The site on the acetyl-CoA C-acyltransferase domain protein from Actinomycetes posed two chemical problems: covering a largely nonpolar helical surface bordered by charged side chains, and satisfying the backbone hydrogen-bonding groups along an exposed strand edge.

Target sequence: MFKDQIVDAAYAEAGIGPEDISLAEVYDLSTALELDWYEHLGLCAKGEGEQLLRSGATTVGGRVPVNASGGLACFGEAIPAQAIAQVCELTWQLRGQAGDRQVEGARVGITANQGLFGNGSSVIVAR

Starting binder, a 63-residue minibinder: SNEEARQAAKLDLLERILPILPHVMSGEYDPEREADRAARRRVMDLMMRLAALIPGPSAIRLN

A model of the two together, with the target as the first chain:
Amino acid sequence: MFKDQIVDAAYAEAGIGPEDISLAEVYDLSTALELDWYEHLGLCAKGEGEQLLRSGATTVGGRVPVNASGGLACFGEAIPAQAIAQVCELTWQLRGQAGDRQVEGARVGITANQGLFGNGSSVIVAR
Amino acid sequence: SNEEARQAAKLDLLERILPILPHVMSGEYDPEREADRAARRRVMDLMMRLAALIPGPSAIRLN
């Protein structure tokens, strides 16, 4: 599946695995989409996305916060811009510049998105 | 190397986007102001350029 392929390639390029991820930004048109990304990012086993959400692990203050930005980029119709906005949020987080959204211990972030006119992307940002 | 040059280009574009994007995304953005519209056009252009450098898997190393 293409989501696994782009994520696995990002981990391989960065030389890290899901256990290294401090936070993530995913394209989440719905809760179901968000849960699907948890599994493809390797934050939990396949089929366990709902359990991960219910545990609080993906909230701010959890083990691996997802979408501390609030999730949806204001550039929705410019899909490449959405992907870059995710990178920007991770950059602010890693630099301690996220203000009241700040994730404690942010060190390595990963993006996940799905474009309408092209392939999705997954980018790892690390300090 | 080619990989080092790509990483430097990605970082350069990212650094140019970061100071502009907060205002464009904020509630202070005013579409009736030419300066605000110009800032949005510039940040969109920079974001498209950065996106063109991220084909498939990618990583960005900060500092």
């Amino acid at each position: 599946m293409f989501k696994d392929q782009i994520v696995d390639a990002a981990y391989a390029e960065a030389g890290i695995g899901p256990e290294d991820i401090s936070l993530a930004e995913v394209y989440d048109l719905s809760t179901a989409l968000e849960l699907d990304w948890y599994e493809h990012l390797g934050l939990c086993a396949k089929g366990e996305g709902e359990q991960l959400l219910r545990s609080g692990a993906t909230t701010v203050g959890g083990r691996v916060p997802v979408n501390a930005s609030g999730g949806l980029a204001c550039f929705g119709e410019a899909i490449p811009a959405q992907a870059i906005a995710q990178v920007c949020e991770l950059t602010w987080q890693l630099r301690g510049q996220a203000g009241d959204r700040q994730v404690e211990g942010a060190r390595v972030g990963i993006t996940a998105n799905q474009g309408l006119f092209g392939n999705g992307s997954s980018v790892i940002v690390a300090r | 190397s080619n990989e080092e040059a790509r990483q430097a280009a990605k970082l350069d574009l990212l650094e140019r986007i970061l100071p502009i994007l907060p205002h464009v995304m904020s509630g202070e953005y005013d579409p009736e102001r030419e300066a605000d519209r110009a800032a949005r056009r510039r940040v969109m252009d920079l974001m498209m350029r950065l996106a063109a450098l991220i084909p498939g898997p990618s990583a960005i190393r900060l500092n």

The binder laid two helices against the target's helical surface and paired its C-terminal strand with target Ile124 and Ala126. Each design carried replacements in the best binder so far, called the parent, and was compared with it. All structures and outcomes came from computational prediction, and none was measured in an assay.

## Design 1

Leu14→Trp, Arg61→Met and Leu62→Val together scored far below the parent, with no reliably modelled complex. Leu14, in the first helix, had contacted target Val87 and Thr91. At the strand's end, Arg61 had touched target Ala126, and Leu62 had rested against target Thr91, Leu94 and Val125. Reshaping both leucines may have spoiled the fit around Thr91.

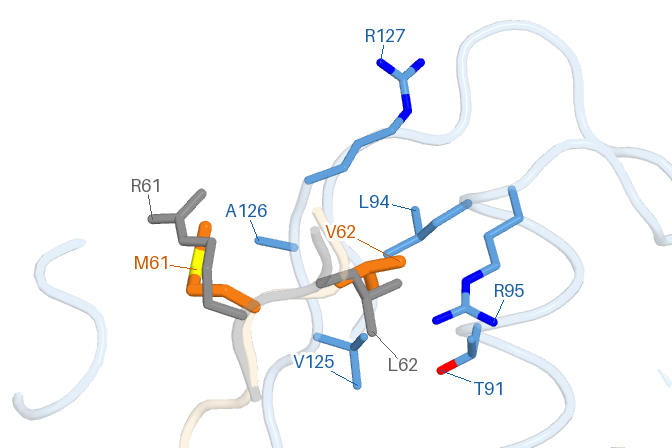
Leu62→Val and Arg61→Met near target Thr91, Leu94, Val125 and Ala126, with old side chains gray, new ones orange and target residues blue. Each close-up shows one of several predicted models, with close polar atoms joined by dashes; the text counts only contacts that most of the models share.

## Design 2

With Glu15→Trp and Ile60→Lys, the design ranked far worse and its placement was uncertain. Glu15, in the first helix, had formed a salt bridge with target Arg95, which tryptophan could not supply. In the strand, lysine introduced a charge where Ile60 had covered nonpolar target Val123. Either could have been costly.

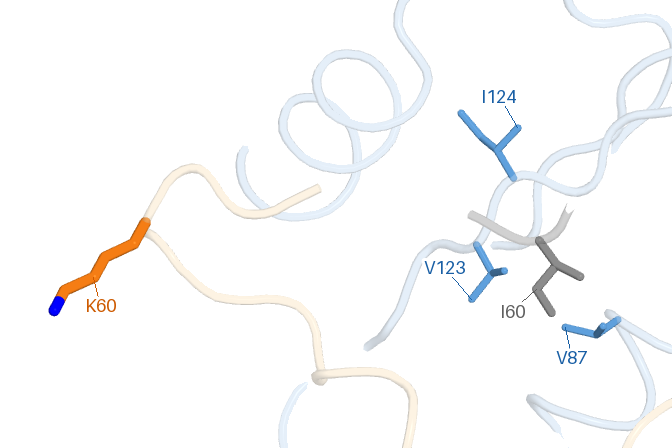
Ile60→Lys, overlaid on the parent's pose, beside target Val87, Val123 and Ile124.

## Design 3

Arg40→His and Ala59→Val made the modelled interaction stronger, and this design became the parent. In the second helix, Arg40 had only grazed target Phe75, and histidine made no persistent contact. In the strand, Val59 settled against target Glu13 and Ala14, which alanine had scarcely reached, while binder Gly56 gained backbone hydrogen bonding to target Ser122. Valine's extra bulk and preference for strands offered a plausible explanation, though its effect was not isolated.

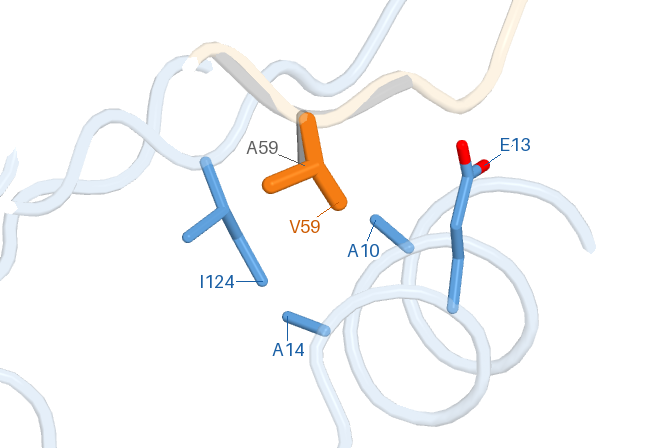
Ala59→Val beside target Ala10, Glu13, Ala14 and Ile124.

## Design 4

The combination of Ile17→Val, Ser58→Lys and Asn63→Lys scored far below the parent and gave no dependable binding geometry. Ile17, in the first helix, and the terminal Asn63 had made only marginal contacts. Ser58 had lain against target Val123, its backbone bonded to target Ser122 and Ile124, so a long side chain there may have disturbed strand pairing.

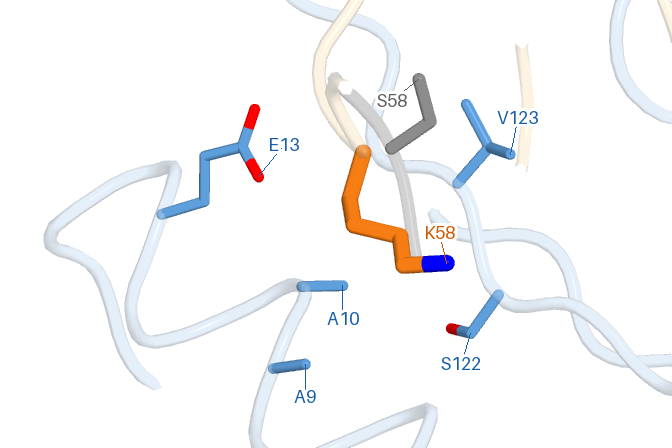
Ser58→Lys near target Ala9, Ala10, Glu13, Ser122 and Val123.

## Design 5

His40→Arg with Ile54→Leu weakened the modelled interaction. Neither residue at position 40 held a steady contact, and Leu54, in the loop before the strand, touched target Val123 as isoleucine had. Nearby, binder Pro57 shifted from target Ala10 to Glu13, and binder Gly56 and Ser58 lost their backbone bonds to target Ser122. This loosened pairing may have accounted for the decline.

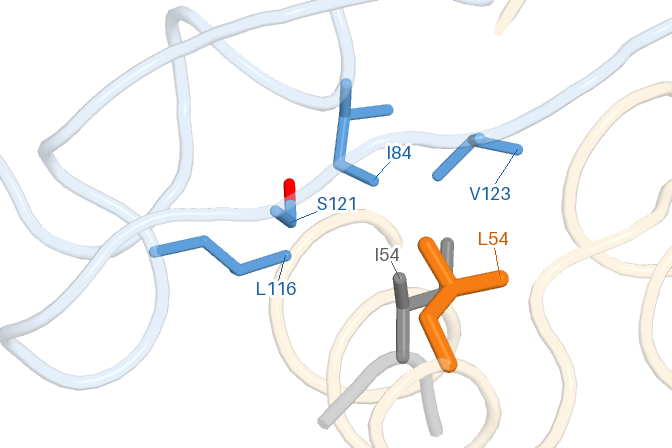
Ile54→Leu among target Ile84, Leu116, Ser121 and Val123.

## Design 6

Pro55→Gln and Gly56→Gln left the ranking essentially unchanged, and the parent was retained. Loop position 55 stayed clear of the target. Gln56 touched target Ser121, but both it and binder Ser58 lacked the earlier backbone bonds to target Ser122. New contacts, including binder Val59 with target Ile124, may have compensated.

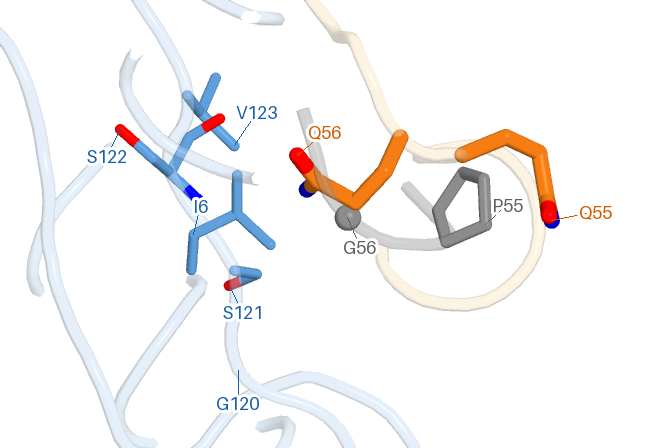
Gly56→Gln and Pro55→Gln near target Ile6, Ser121, Ser122 and Val123.

## Design 7

A design bearing Leu21→Asn and Arg61→Pro ranked far worse and could not be placed with confidence. Leu21, in the first helix, had nestled against target Phe75, Cys88 and Trp92, a nonpolar setting ill suited to an amide. Proline could not reproduce the hydrogen bond from Arg61 to the backbone of target Ala14, and might also have distorted the strand.

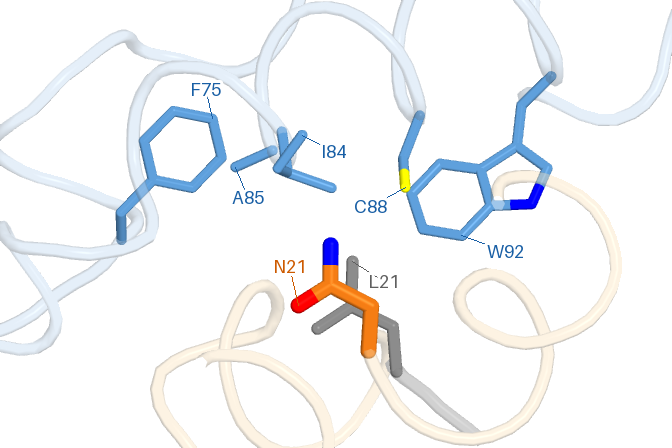
Leu21→Asn among target Phe75, Ile84, Ala85, Cys88 and Trp92.

## Design 8

Gly56→Met and Ser58→Thr scored far below the parent, leaving the complex poorly defined. Both original residues had paired with the target strand through their backbones. Reduced loop flexibility or crowding by threonine's branch could have interfered, although glutamine had been tolerated at position 56.

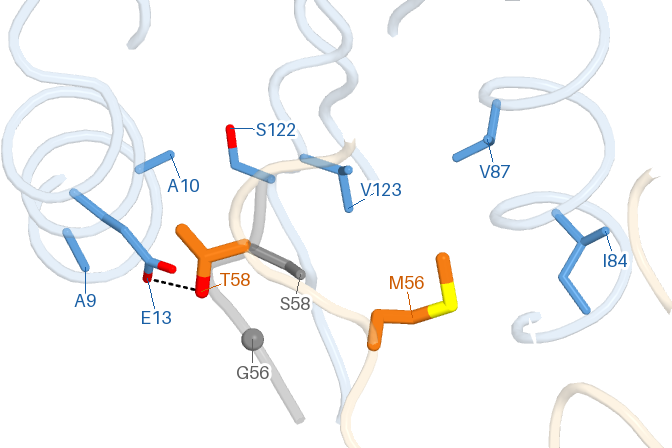
Ser58→Thr and Gly56→Met near target Ala9, Ala10, Glu13, Ser122 and Val123.

## Design 9

After Ala51→Asp and Pro57→Gly, the design ranked better and became the parent. In the second helix, Asp51 gave up alanine's contacts with target Pro80 and Ile84, which was accompanied by binder Met48 leaving target Pro80 and Ala81. At the strand's start, Gly57 only brushed target Ala9 and Ala10, where proline had sat closely. Binder Gln7 gained a hydrogen bond to target Glu13, but the contacts did not readily explain the improvement.

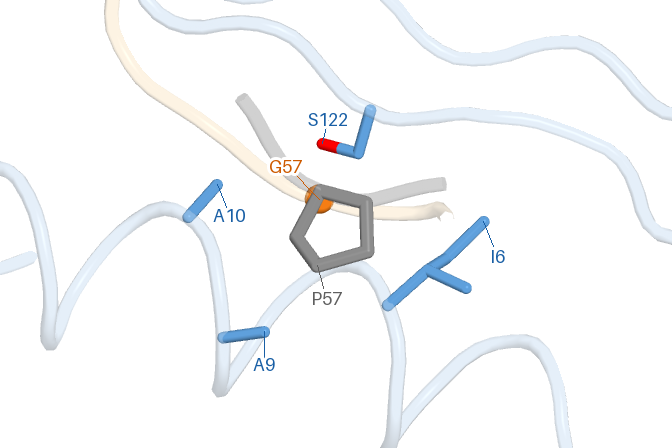
Pro57→Gly near target Ile6, Ala9, Ala10 and Ser122.

## Design 10

Leu21→Trp and Ile60→Trp left the modelled interaction far weaker. Trp21 kept leucine's contacts with target Ala85 and Cys88 and added Ala81, Ile84 and Trp92, while Trp60 retained strand pairing and reached target Val87. However, binder Ile54 left target Val123, and binder Gln7 and Arg61 lost their hydrogen bonds to the target. The large rings may have displaced other parts of the binder.

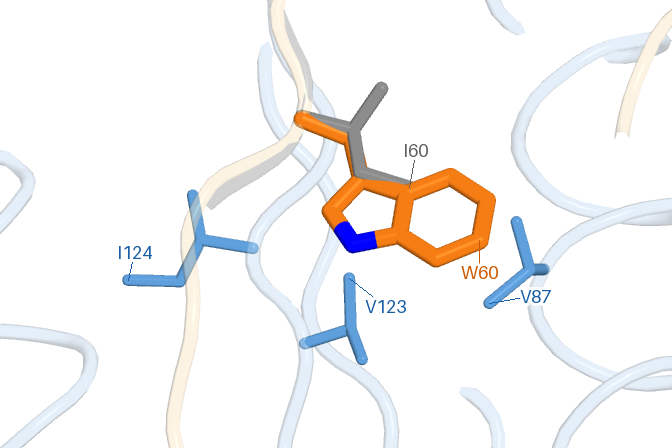
Ile60→Trp beside target Val87, Val123 and Ile124.

## Design 11

Gly27→Pro, Asp51→Lys and Ile54→Leu scored above the parent and were carried forward together. Loop position 27 remained away from the target, Leu54 preserved contact with target Val123, and binder Gln7 lost its bond to target Glu13. Unlike aspartate, Lys51 lay against target Ala83 and Ile84, perhaps using its methylene chain as a nonpolar surface. Ile54→Leu had also appeared in the weaker design 5, so its own contribution remained unclear.

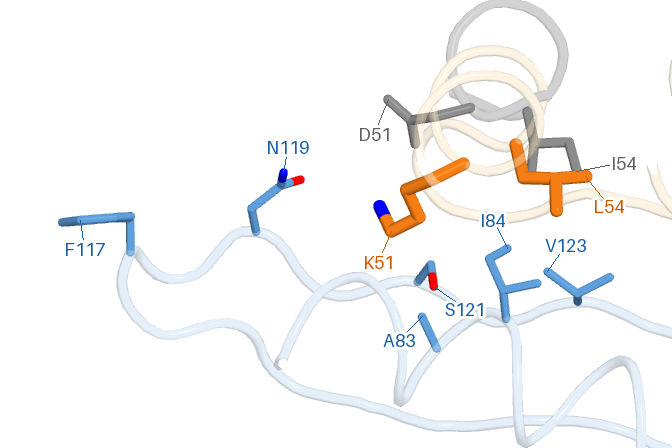
Asp51→Lys and Ile54→Leu near target Ala83, Ile84, Ser121 and Val123.

## Design 12

With Leu14→Val and Ser58→Arg, the design ranked far worse. The shorter Val14 kept target Thr91 but no longer reached Val87. Arg58 met target Ala9 and Ala10 and formed a salt bridge with Glu13, yet lost backbone pairing with target Ser122. Binder Lys51 also left target Ala83 and Ile84. The new ion pair apparently did not offset these losses.

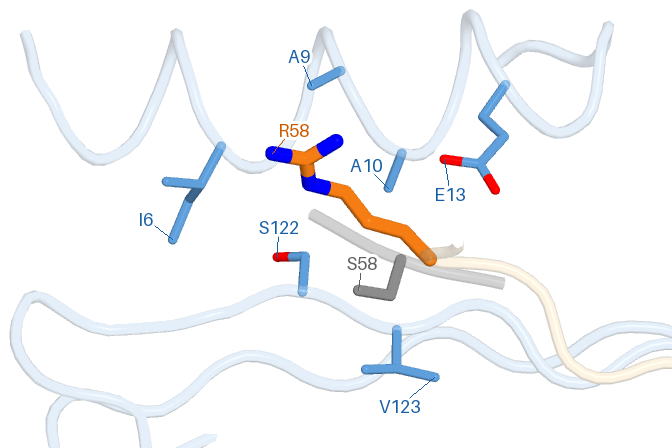
Ser58→Arg near target Ala9, Ala10, Glu13 and Ser122.

## Design 13

The modelled interaction became far weaker with Leu18→Arg and Lys51→His. Leu18, in the first helix, had spanned target Cys88, Thr91 and Trp92. Arginine kept only Trp92 of these and hydrogen-bonded to target Gln97, while binder Leu14 lost target Val87 and Thr91. His51 traded target Ala83 for Pro80 and retained Ile84. Loss of nonpolar coverage by the first helix seemed the likelier cause.

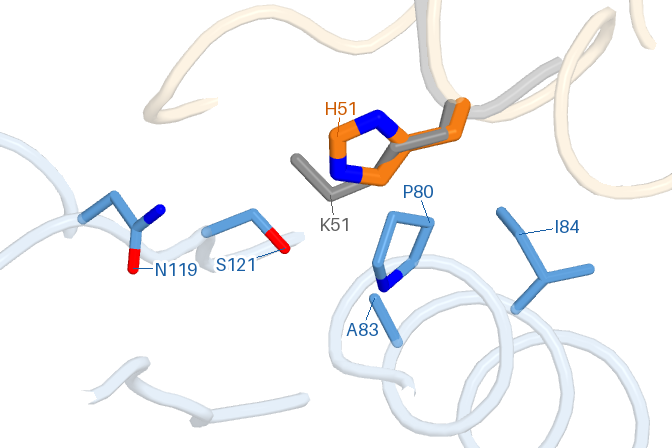
Lys51→His near target Pro80, Ala83 and Ile84.

## Design 14

Leu18→Val, Leu50→Glu and Val59→Ala scored far below the parent, and no trustworthy arrangement emerged. Valine shortened the side chain facing target Cys88, Thr91 and Trp92. Glutamate put a charge where the second helix had covered target Ile84, and alanine removed bulk beside target Glu13 and Ala14. Each plausibly reduced nonpolar contact.

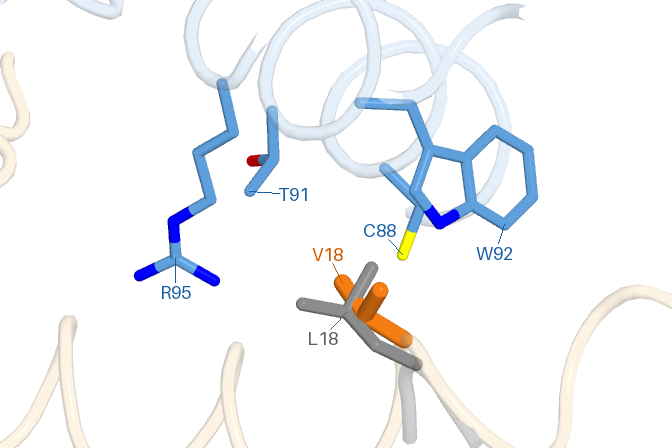
Leu18→Val facing target Cys88, Thr91, Trp92 and Arg95.

## Design 15

Met47→Trp paired with Leu62→Val ranked far worse. In the second helix, Trp47 kept target Ile84 but exchanged Ala81 and Ala85 for Ala83, and binder Leu50 and Lys51 lost their contacts, suggesting that the ring had displaced them. Val62 kept most of leucine's partners but missed target Arg127. The decline came despite new salt bridges from binder Arg6 and Lys10 to target Glu13.

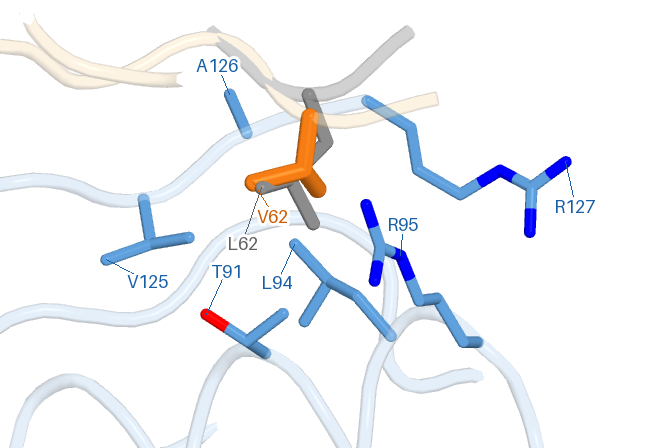
Leu62→Val among target Thr91, Leu94, Val125 and Arg127.

## Design 16

Leu18→Met and Gly56→Arg made the modelled interaction far weaker. Met18 retained target Cys88, Thr91 and Trp92, and Arg56 kept backbone pairing with target Ser122 while reaching Ile6. Binder Leu14 gained target Cys88, whereas binder Lys51 lost target Ala83 and binder Leu62 lost target Arg127. These modest changes did not explain so large a drop.

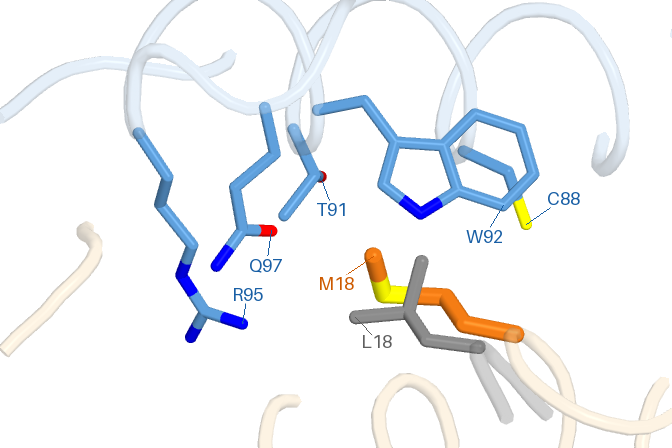
Leu18→Met facing target Cys88, Thr91 and Trp92.

## Final design and interface preferences

Design 11 was the best overall, ranking far better than the starting binder with a confidently predicted interface. It carried Gly27→Pro, Arg40→His, Ala51→Lys, Ile54→Leu, Pro57→Gly and Ala59→Val.

Final sequence: SNEEARQAAKLDLLERILPILPHVMSPEYDPEREADRAAHRRVMDLMMRLKALLPGGSVIRLN

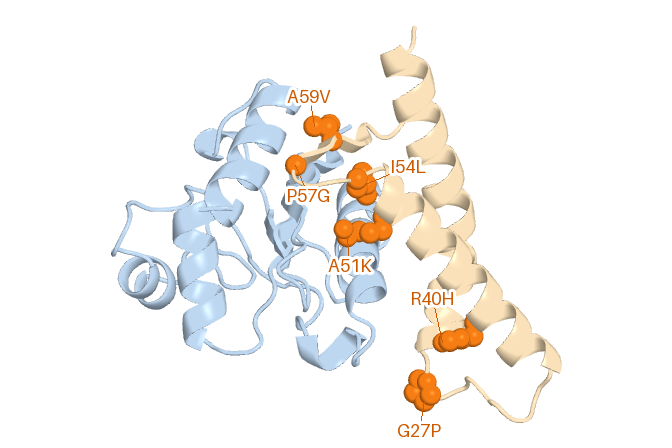
The final complex, with the target pale blue, the binder pale orange and side chains that differ from the start as orange spheres.

Because replacements were always combined, preferences at single positions remained inferences. On the target's helical surface from Ala81 to Trp92, the predictions favored medium-sized nonpolar side chains: binder Leu14, Leu18, Leu21, Met47 and Leu50. At the margins, the best design placed Lys51 along target Ala83 and Ile84 and kept the salt bridge from Glu15 to target Arg95.

Along the target strand, the predictions favored backbone pairing from binder Gly56, Ser58, Ile60 and Leu62 to target Ser122, Ile124 and Ala126. This went with a small serine at 58, valine at 59 against target Glu13 and Ala14, and aliphatic residues at 54, 60 and 62 covering target Val123 and Val125.

The predictions disfavored designs that shortened the interface leucines, put tryptophan at 14, 21, 47 or 60, introduced polar groups at 18, 21, 50 or 60, or enlarged Ser58. Added salt bridges to target Glu13 did not rescue designs that had lost nonpolar contact elsewhere.